Substitutions in a minibinder against a Natronobacterium transcriptional regulator

The target is a transcriptional regulator from Natronobacterium, or possibly one domain of it.

Target sequence: MSRYTSPRVDDSTDNGTILGLLSDDYAREILQALSEDPATAEELTDRCSGSKVTVYRRLNDLEENSLVSATTDISRDGHHCKVYRNALSEVTVSITGDGPEVEVVRTGGRQ

Starting sequence of the 89-residue binder: HLPVKELEPIRVEFDFPEDLALVEVEIDGVPENFLISGFQESVRKGSTAEMVPMEIGEKVTVKPTQLGENEYRLVFEFDGVIYIVRIEQ

Structure prediction before any mutation:
Amino acid sequence: MSRYTSPRVDDSTDNGTILGLLSDDYAREILQALSEDPATAEELTDRCSGSKVTVYRRLNDLEENSLVSATTDISRDGHHCKVYRNALSEVTVSITGDGPEVEVVRTGGRQ
Amino acid sequence: HLPVKELEPIRVEFDFPEDLALVEVEIDGVPENFLISGFQESVRKGSTAEMVPMEIGEKVTVKPTQLGENEYRLVFEFDGVIYIVRIEQ
């Protein structure tokens, strides 16, 4: 059985991005908070260190890489708000001849 | 056809190393925080940027333009309305 290297779709193996986010203290703090309970962005600024813009940027980076998810819910004021949830279950890093490979297992956002 | 409204920002924060702007406005009595990535780059190139509402809604695009040394205009559509917001560094 012949095997040749298939081109990986370079739409972004996000190995460097995922590893970079997991190395970031603010991003890890957000992931830890969301592993406890879902939260709005404003609630996260109250619970996490860093400035509001710092927390919001890390939260957006996590969402862009599907490590957190957001759904629209009804706030106690009766209007819609985004609620963020952890979407990361497991990360495995393997060292191969092509360098590090990152495998991410994500939780499904089910209701 | 869309209505146009000017808003005063409630709060503006910049993070220049990461090229971010966070703009809080009030829309229909509800505060909304918009995170804009690539702010200065978009101004420099005359391009649009993505703007993420952190409280309600989906990403939109914004075109930031420079009005003066430390003053900018943001134009974006949100929920069927065109908003114009002037911000300063």

All structures and outcomes described here are computational predictions, and none comes from a binding experiment.

The first candidate carries M54P, and its predicted affinity falls sharply. In the starting design, binder Met54 reaches from a loop to the target's Ala41, Tyr56 and Leu59. With proline there, the binder cannot be placed reliably. The short, rigid ring probably both loses this reach and constrains a loop whose backbone hydrogen-bonds to target Lys82.

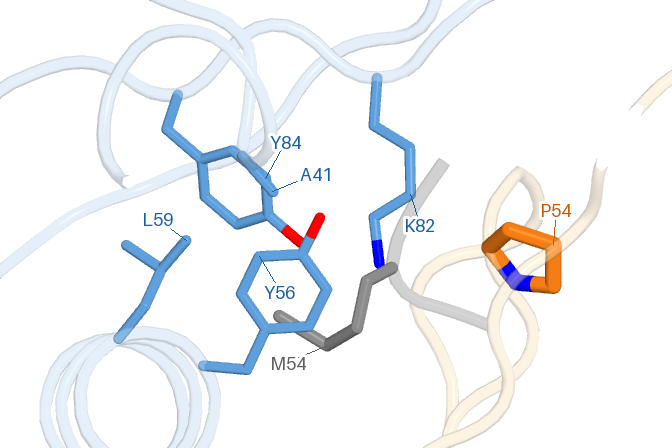
M54P laid onto the earlier pose near target Ala41, Tyr56 and Leu59, with the old side chain gray, the new one orange and target residues blue. Dashes in these pictures mark polar contacts in a single prediction; the description keeps to bonds found in a majority of the models.

With L22Y, the candidate ranks far lower than the parent sequence, which is still the starting design. Leu22, on the binder's third strand, nestles against Lys52, Val53 and Tyr56 of a target helix. The tyrosine variant has no dependable binding mode, which suggests that this spot suits leucine's size and shape and has little room for a rigid aromatic ring.

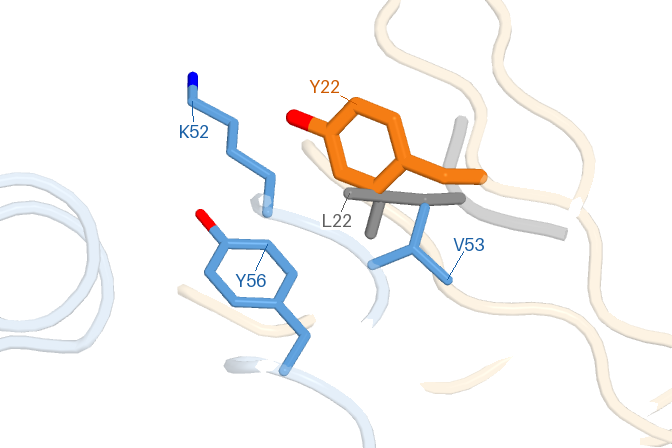
L22Y with target Lys52, Val53 and Tyr56.

A candidate combining E24W and K59L is predicted to bind much more weakly. Binder Glu24, on the third strand, only grazes target Lys52, while binder Lys59, in a loop, forms a salt bridge with target Glu64. Both substitutions remove a charge that complements the nearby target residue, but the resulting complex is too uncertain to show which matters more.

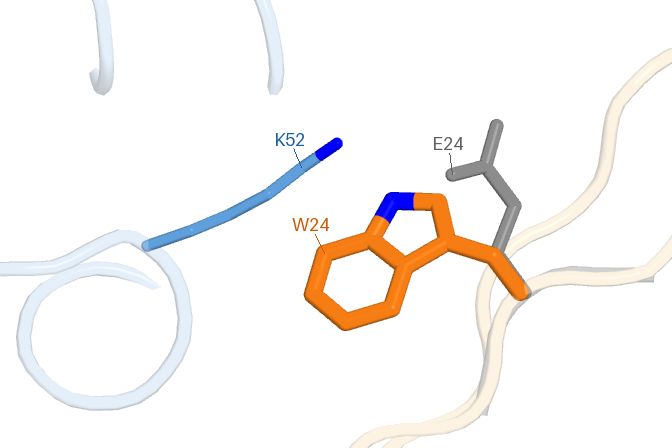
E24W laid onto the earlier pose beside target Lys52.

E24R alone ranks lower than the parent sequence. The arginine brings a positive charge near target Lys52, where the glutamate offered a negative one, so repulsion is a likely cause. Binder Glu18 gains a salt bridge to target Arg57, and binder Asn33 a hydrogen bond to target Tyr56, but these evidently do not compensate.

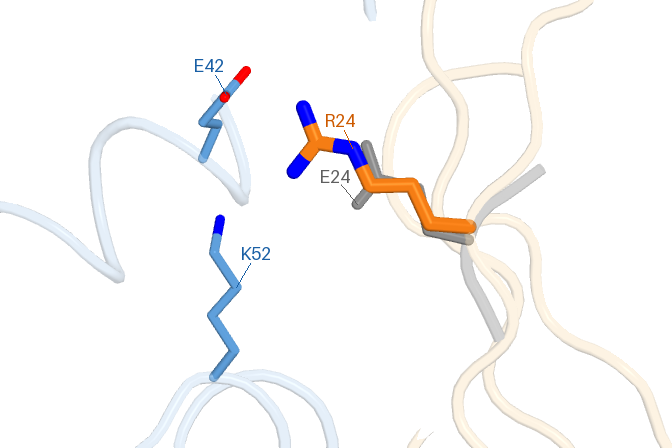
E24R with target Glu42 and Lys52.

Predicted affinity falls with K59D. The salt bridge from binder Lys59 to target Glu64 disappears, and the shorter, acidic aspartate finds no lasting partner. Although binder Glu18 again pairs with target Arg57, the result suggests that a positive charge facing Glu64 is worth keeping.

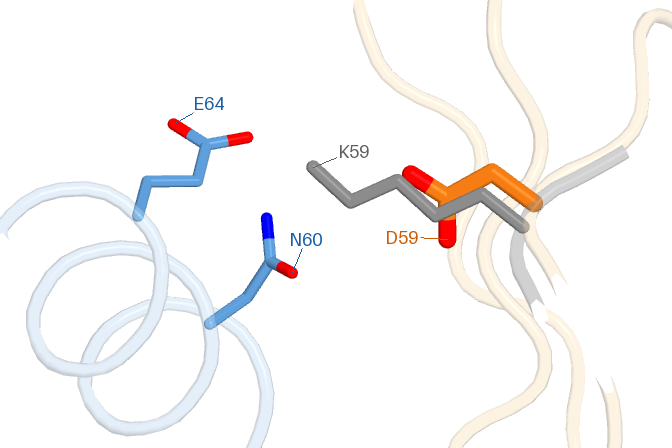
K59D with target Asn60 and Glu64.

The L35Y candidate is predicted to bind more weakly. Leu35, on the binder's fourth strand, lies against Arg57 and Asn60 of the target helix, and the variant's placement is uncertain. Even polar side chains offer methylene groups to rest against, and a compact nonpolar leucine may fit these better than tyrosine does.

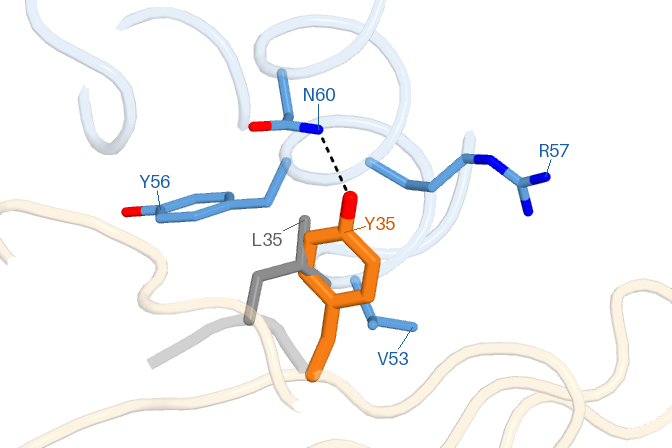
L35Y with target Val53, Tyr56, Arg57 and Asn60.

R11F ranks higher and becomes the parent sequence. Arg11, on the binder's second strand, sits near the similarly charged target Lys52. Phenylalanine makes no persistent contact in this model, so the gain plausibly comes from relieving that repulsion. Elsewhere, binder Glu18, Ile56 and Gly57 gain contacts with target Arg57, Cys81 and Lys82, respectively. Binder Met54 loses touch with target Leu59, and binder Glu55 gives up its hydrogen bond to target Tyr56.

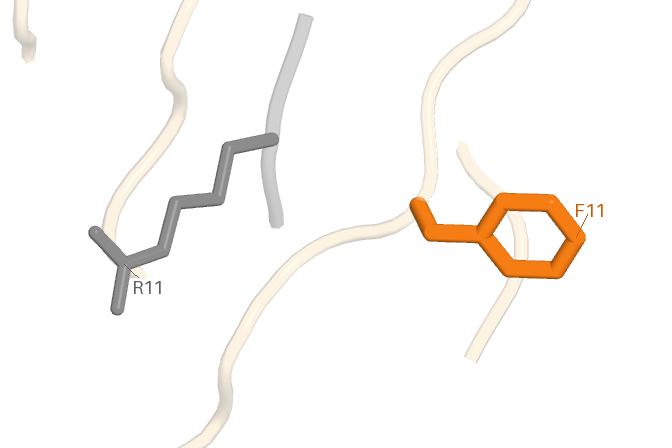
R11F with the old binder laid onto the new pose, and no target residue near enough to draw.

When D15V and E50L are introduced together, predicted affinity falls steeply. Binder Asp15, on the second strand, just brushes target Val53, and binder Glu50, on the fifth, lies near the acidic target Glu64. Nonpolar replacements might seem suitable at both sites, yet no reliable complex emerges. The original contacts do not explain this, and neither substitution can be singled out.

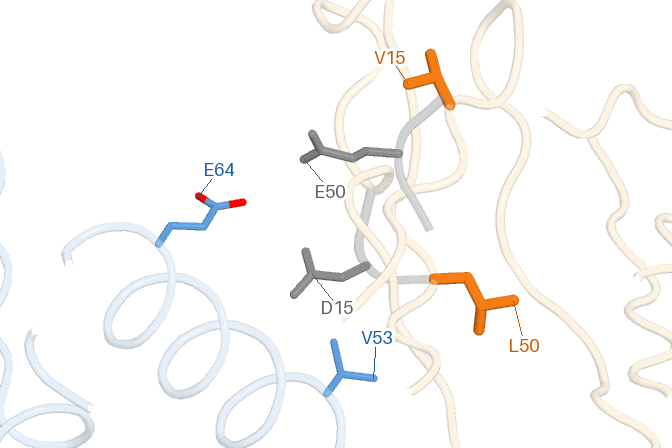
D15V and E50L laid onto the earlier pose with target Val53 and Glu64.

L22G ranks far below the parent sequence. Glycine removes the side chain that meets target Lys52, Val53 and Tyr56, and the binder's position becomes uncertain. It may also loosen the strand, since glycine is a poor sheet former. Taken with L22Y, this points to a need for a medium-sized nonpolar residue.

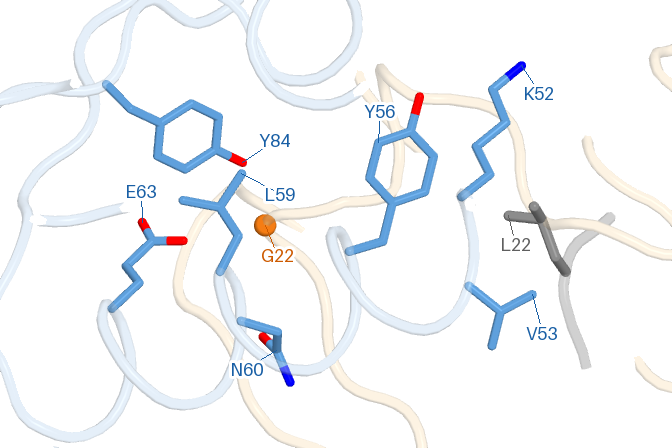
L22G laid onto the earlier pose with target residues including Lys52, Val53 and Tyr56.

The pair L20V and L35E is predicted to bind far more weakly. In the parent sequence, Leu20 on the third strand touches target Val53 and Arg57, and Leu35 touches target Tyr56 and Arg57. One side chain becomes shorter and the other charged, leaving no trustworthy binding mode. Lost nonpolar contact at position 35 would be consistent with L35Y, but the two effects are not separated.

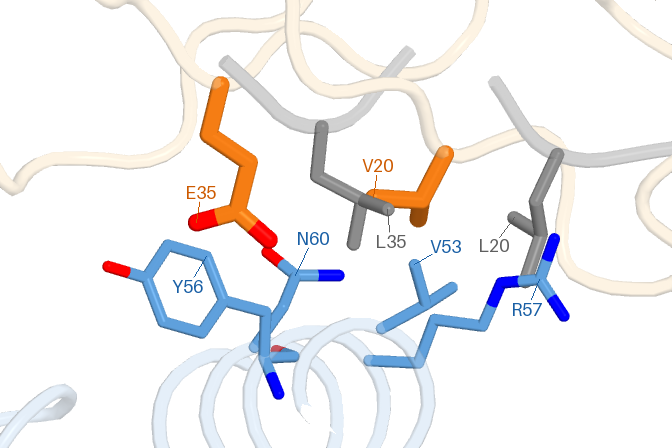
L20V and L35E with target Val53, Tyr56, Arg57 and Asn60.

Predicted affinity rises with L20D and I56Y, and both are carried forward. Binder Asp20 gives up leucine's contact with target Val53 but stays against Arg57 and now forms a salt bridge with it. In the binder's loop, the new Tyr56 keeps isoleucine's contacts with target Thr72 and His80, though not Cys81.

Other contacts shift too. Binder Phe11 settles against target Lys52, and binder Glu13 hydrogen-bonds to target Ser51 and the Lys52 backbone. Binder Glu18, Leu35 and Met54 lose contacts with target Arg58, Tyr56 and Ala41, respectively. The new charge pair is an attractive explanation, but neither substitution is tested alone.

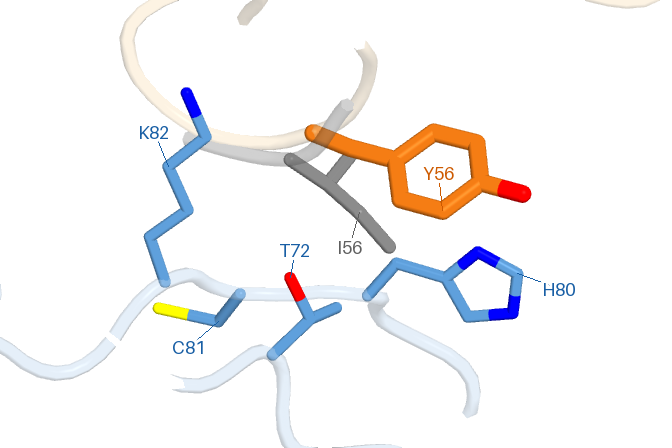
I56Y with target Thr72, His80, Cys81 and Lys82.

M54Q leaves predicted affinity essentially unchanged and is not retained. Binder Met54 now rests against target Tyr56 and hydrogen-bonds through its backbone to Tyr84. Glutamine keeps the first contact and bonds to target Asn60 instead, amid small gains and losses elsewhere. Compared with proline, it suggests that a long, flexible side chain and an ordinary backbone matter more here than being strictly nonpolar.

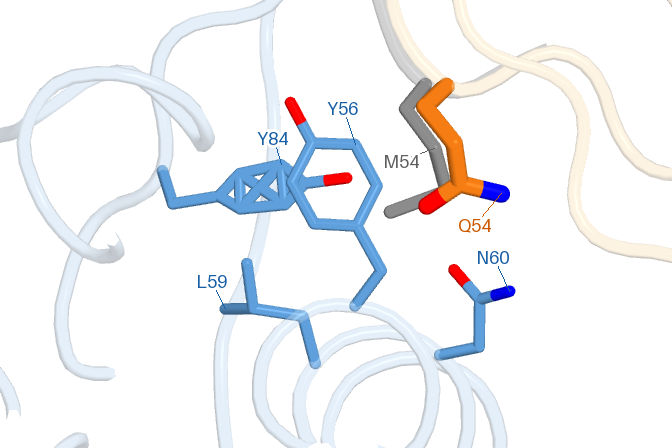
M54Q with target Tyr56, Leu59, Asn60 and Tyr84.

The binder substitution Y56F ranks about level with the parent sequence, which keeps its tyrosine. Either ring lies against target Thr72 and His80, so the hydroxyl appears to contribute little. Binder Leu35 regains contact with target Arg57 without an evident benefit.

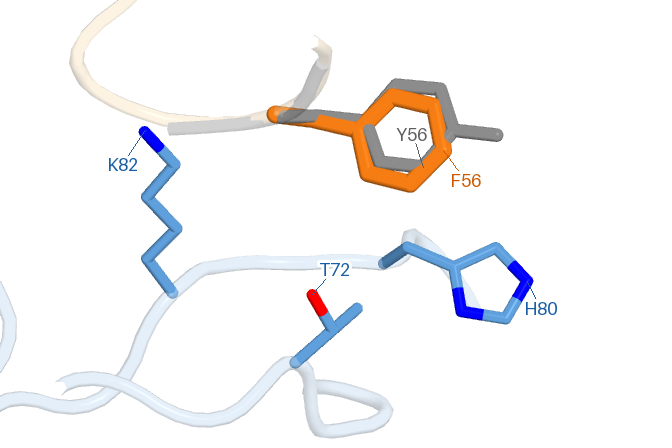
Binder Y56F with target Thr72, His80 and Lys82.

With V30E, the candidate is predicted to bind more weakly. Val30, on the binder's fourth strand, sits against His79 in a target loop, whereas glutamate hardly reaches it. A small, branched nonpolar group probably suits both the histidine ring and the strand. Binder Phe11 and Glu13 also lose contacts around target Ser51 and Lys52, while binder Met54 and Glu55 recover theirs with target Ala41 and Tyr56.

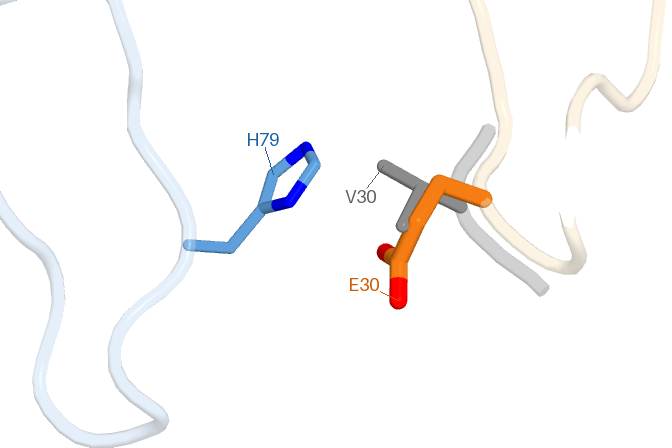
V30E with target His79.

E32Y ranks higher and joins the parent sequence. Neither glutamate nor tyrosine at this fourth-strand position contacts the target consistently, so direct contacts do not explain the gain. Binder Leu35 and Met54 add contacts with target Arg57 and Asn60, respectively, while binder Pro53 and Glu55 lose their backbone hydrogen bonds to target Lys82. Tyrosine's greater preference for strands may help indirectly.

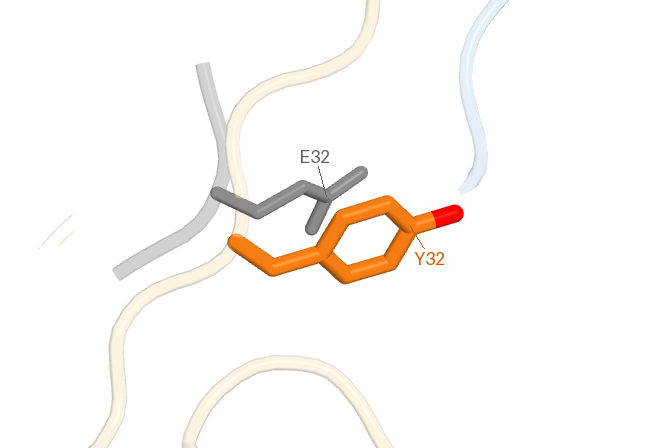
E32Y, with no target residue near enough to draw.

I36R brings a large fall in predicted affinity. Binder Ile36, on the fourth strand, makes only marginal contact with target Arg57, yet the variant cannot be positioned reliably. Because neighboring strand residues point in opposite directions, Ile36 probably faces away from the surface that Leu35 presents. Arginine might disturb the binder's own packing, or repel Arg57.

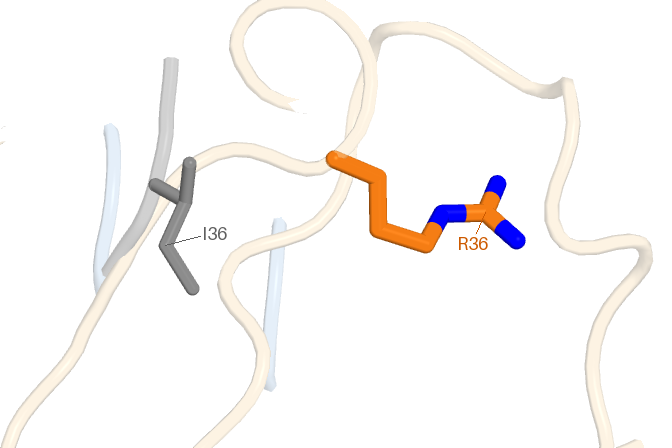
I36R laid onto the earlier pose, with no target residue near enough to draw.

A candidate with D20Q and L22D ranks far lower, with no well-defined complex. Glutamine lacks the charge that pairs binder Asp20 with target Arg57, and aspartate replaces the leucine lying against target Lys52, Val53 and Tyr56. The earlier results at position 22 make that loss a likely contributor, although the pair does not isolate it.

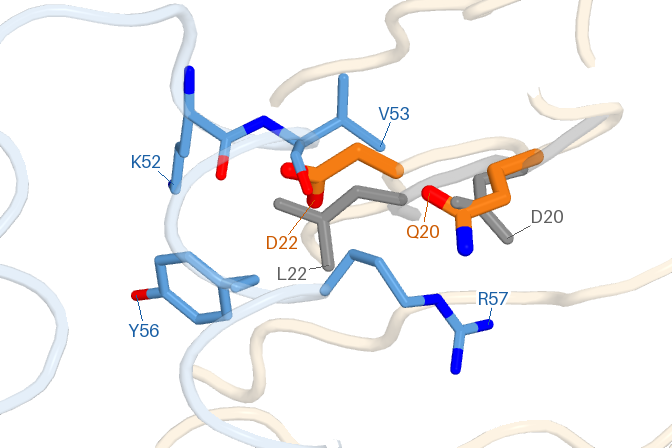
D20Q and L22D laid onto the earlier pose with target Lys52, Val53, Tyr56 and Arg57.

The best design overall is the E32Y candidate, which carries R11F, L20D, I56Y and E32Y. It ranks far higher than the starting design, and its interface is predicted with confidence.

Final sequence: HLPVKELEPIFVEFDFPEDDALVEVEIDGVPYNFLISGFQESVRKGSTAEMVPMEYGEKVTVKPTQLGENEYRLVFEFDGVIYIVRIEQ

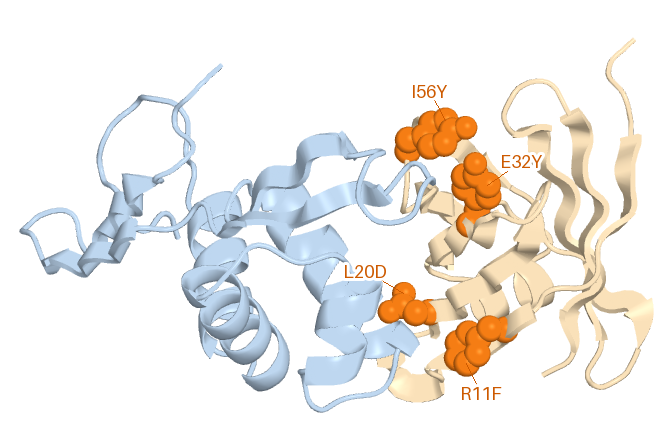
The whole final complex, with the target pale blue, the binder pale orange and side chains that differ from the start as orange spheres.

The predictions favor a binder that lays nonpolar side chains along the target helix running from Lys52 to Glu64. Binder Leu22 covers target Lys52, Val53 and Tyr56, and binder Leu35 meets target Arg57 and Asn60; every candidate that replaces either leucine ranks lower. Binder position 54 accepts methionine or glutamine against target Tyr56, and valine is preferred to glutamate at position 30, beside target His79. Tyrosine and phenylalanine serve equally at binder position 56, which has no listed contact in the final model, and tyrosine is favored at position 32 for reasons that remain unclear.

Around this center, the predictions favor complementary charges. In the final model, binder Glu24, Asp20 and Glu18 pair with target Lys52, Arg57 and Arg58, respectively, and binder Lys59 pairs with target Glu64. Binder Glu13 hydrogen-bonds to the backbone of target Lys52 and Val53, and the uncharged Phe11 rests against Lys52. They disfavor arginine near target Lys52, aspartate at binder position 59, proline at 54, arginine at 36, and making positions 15 and 50 nonpolar together.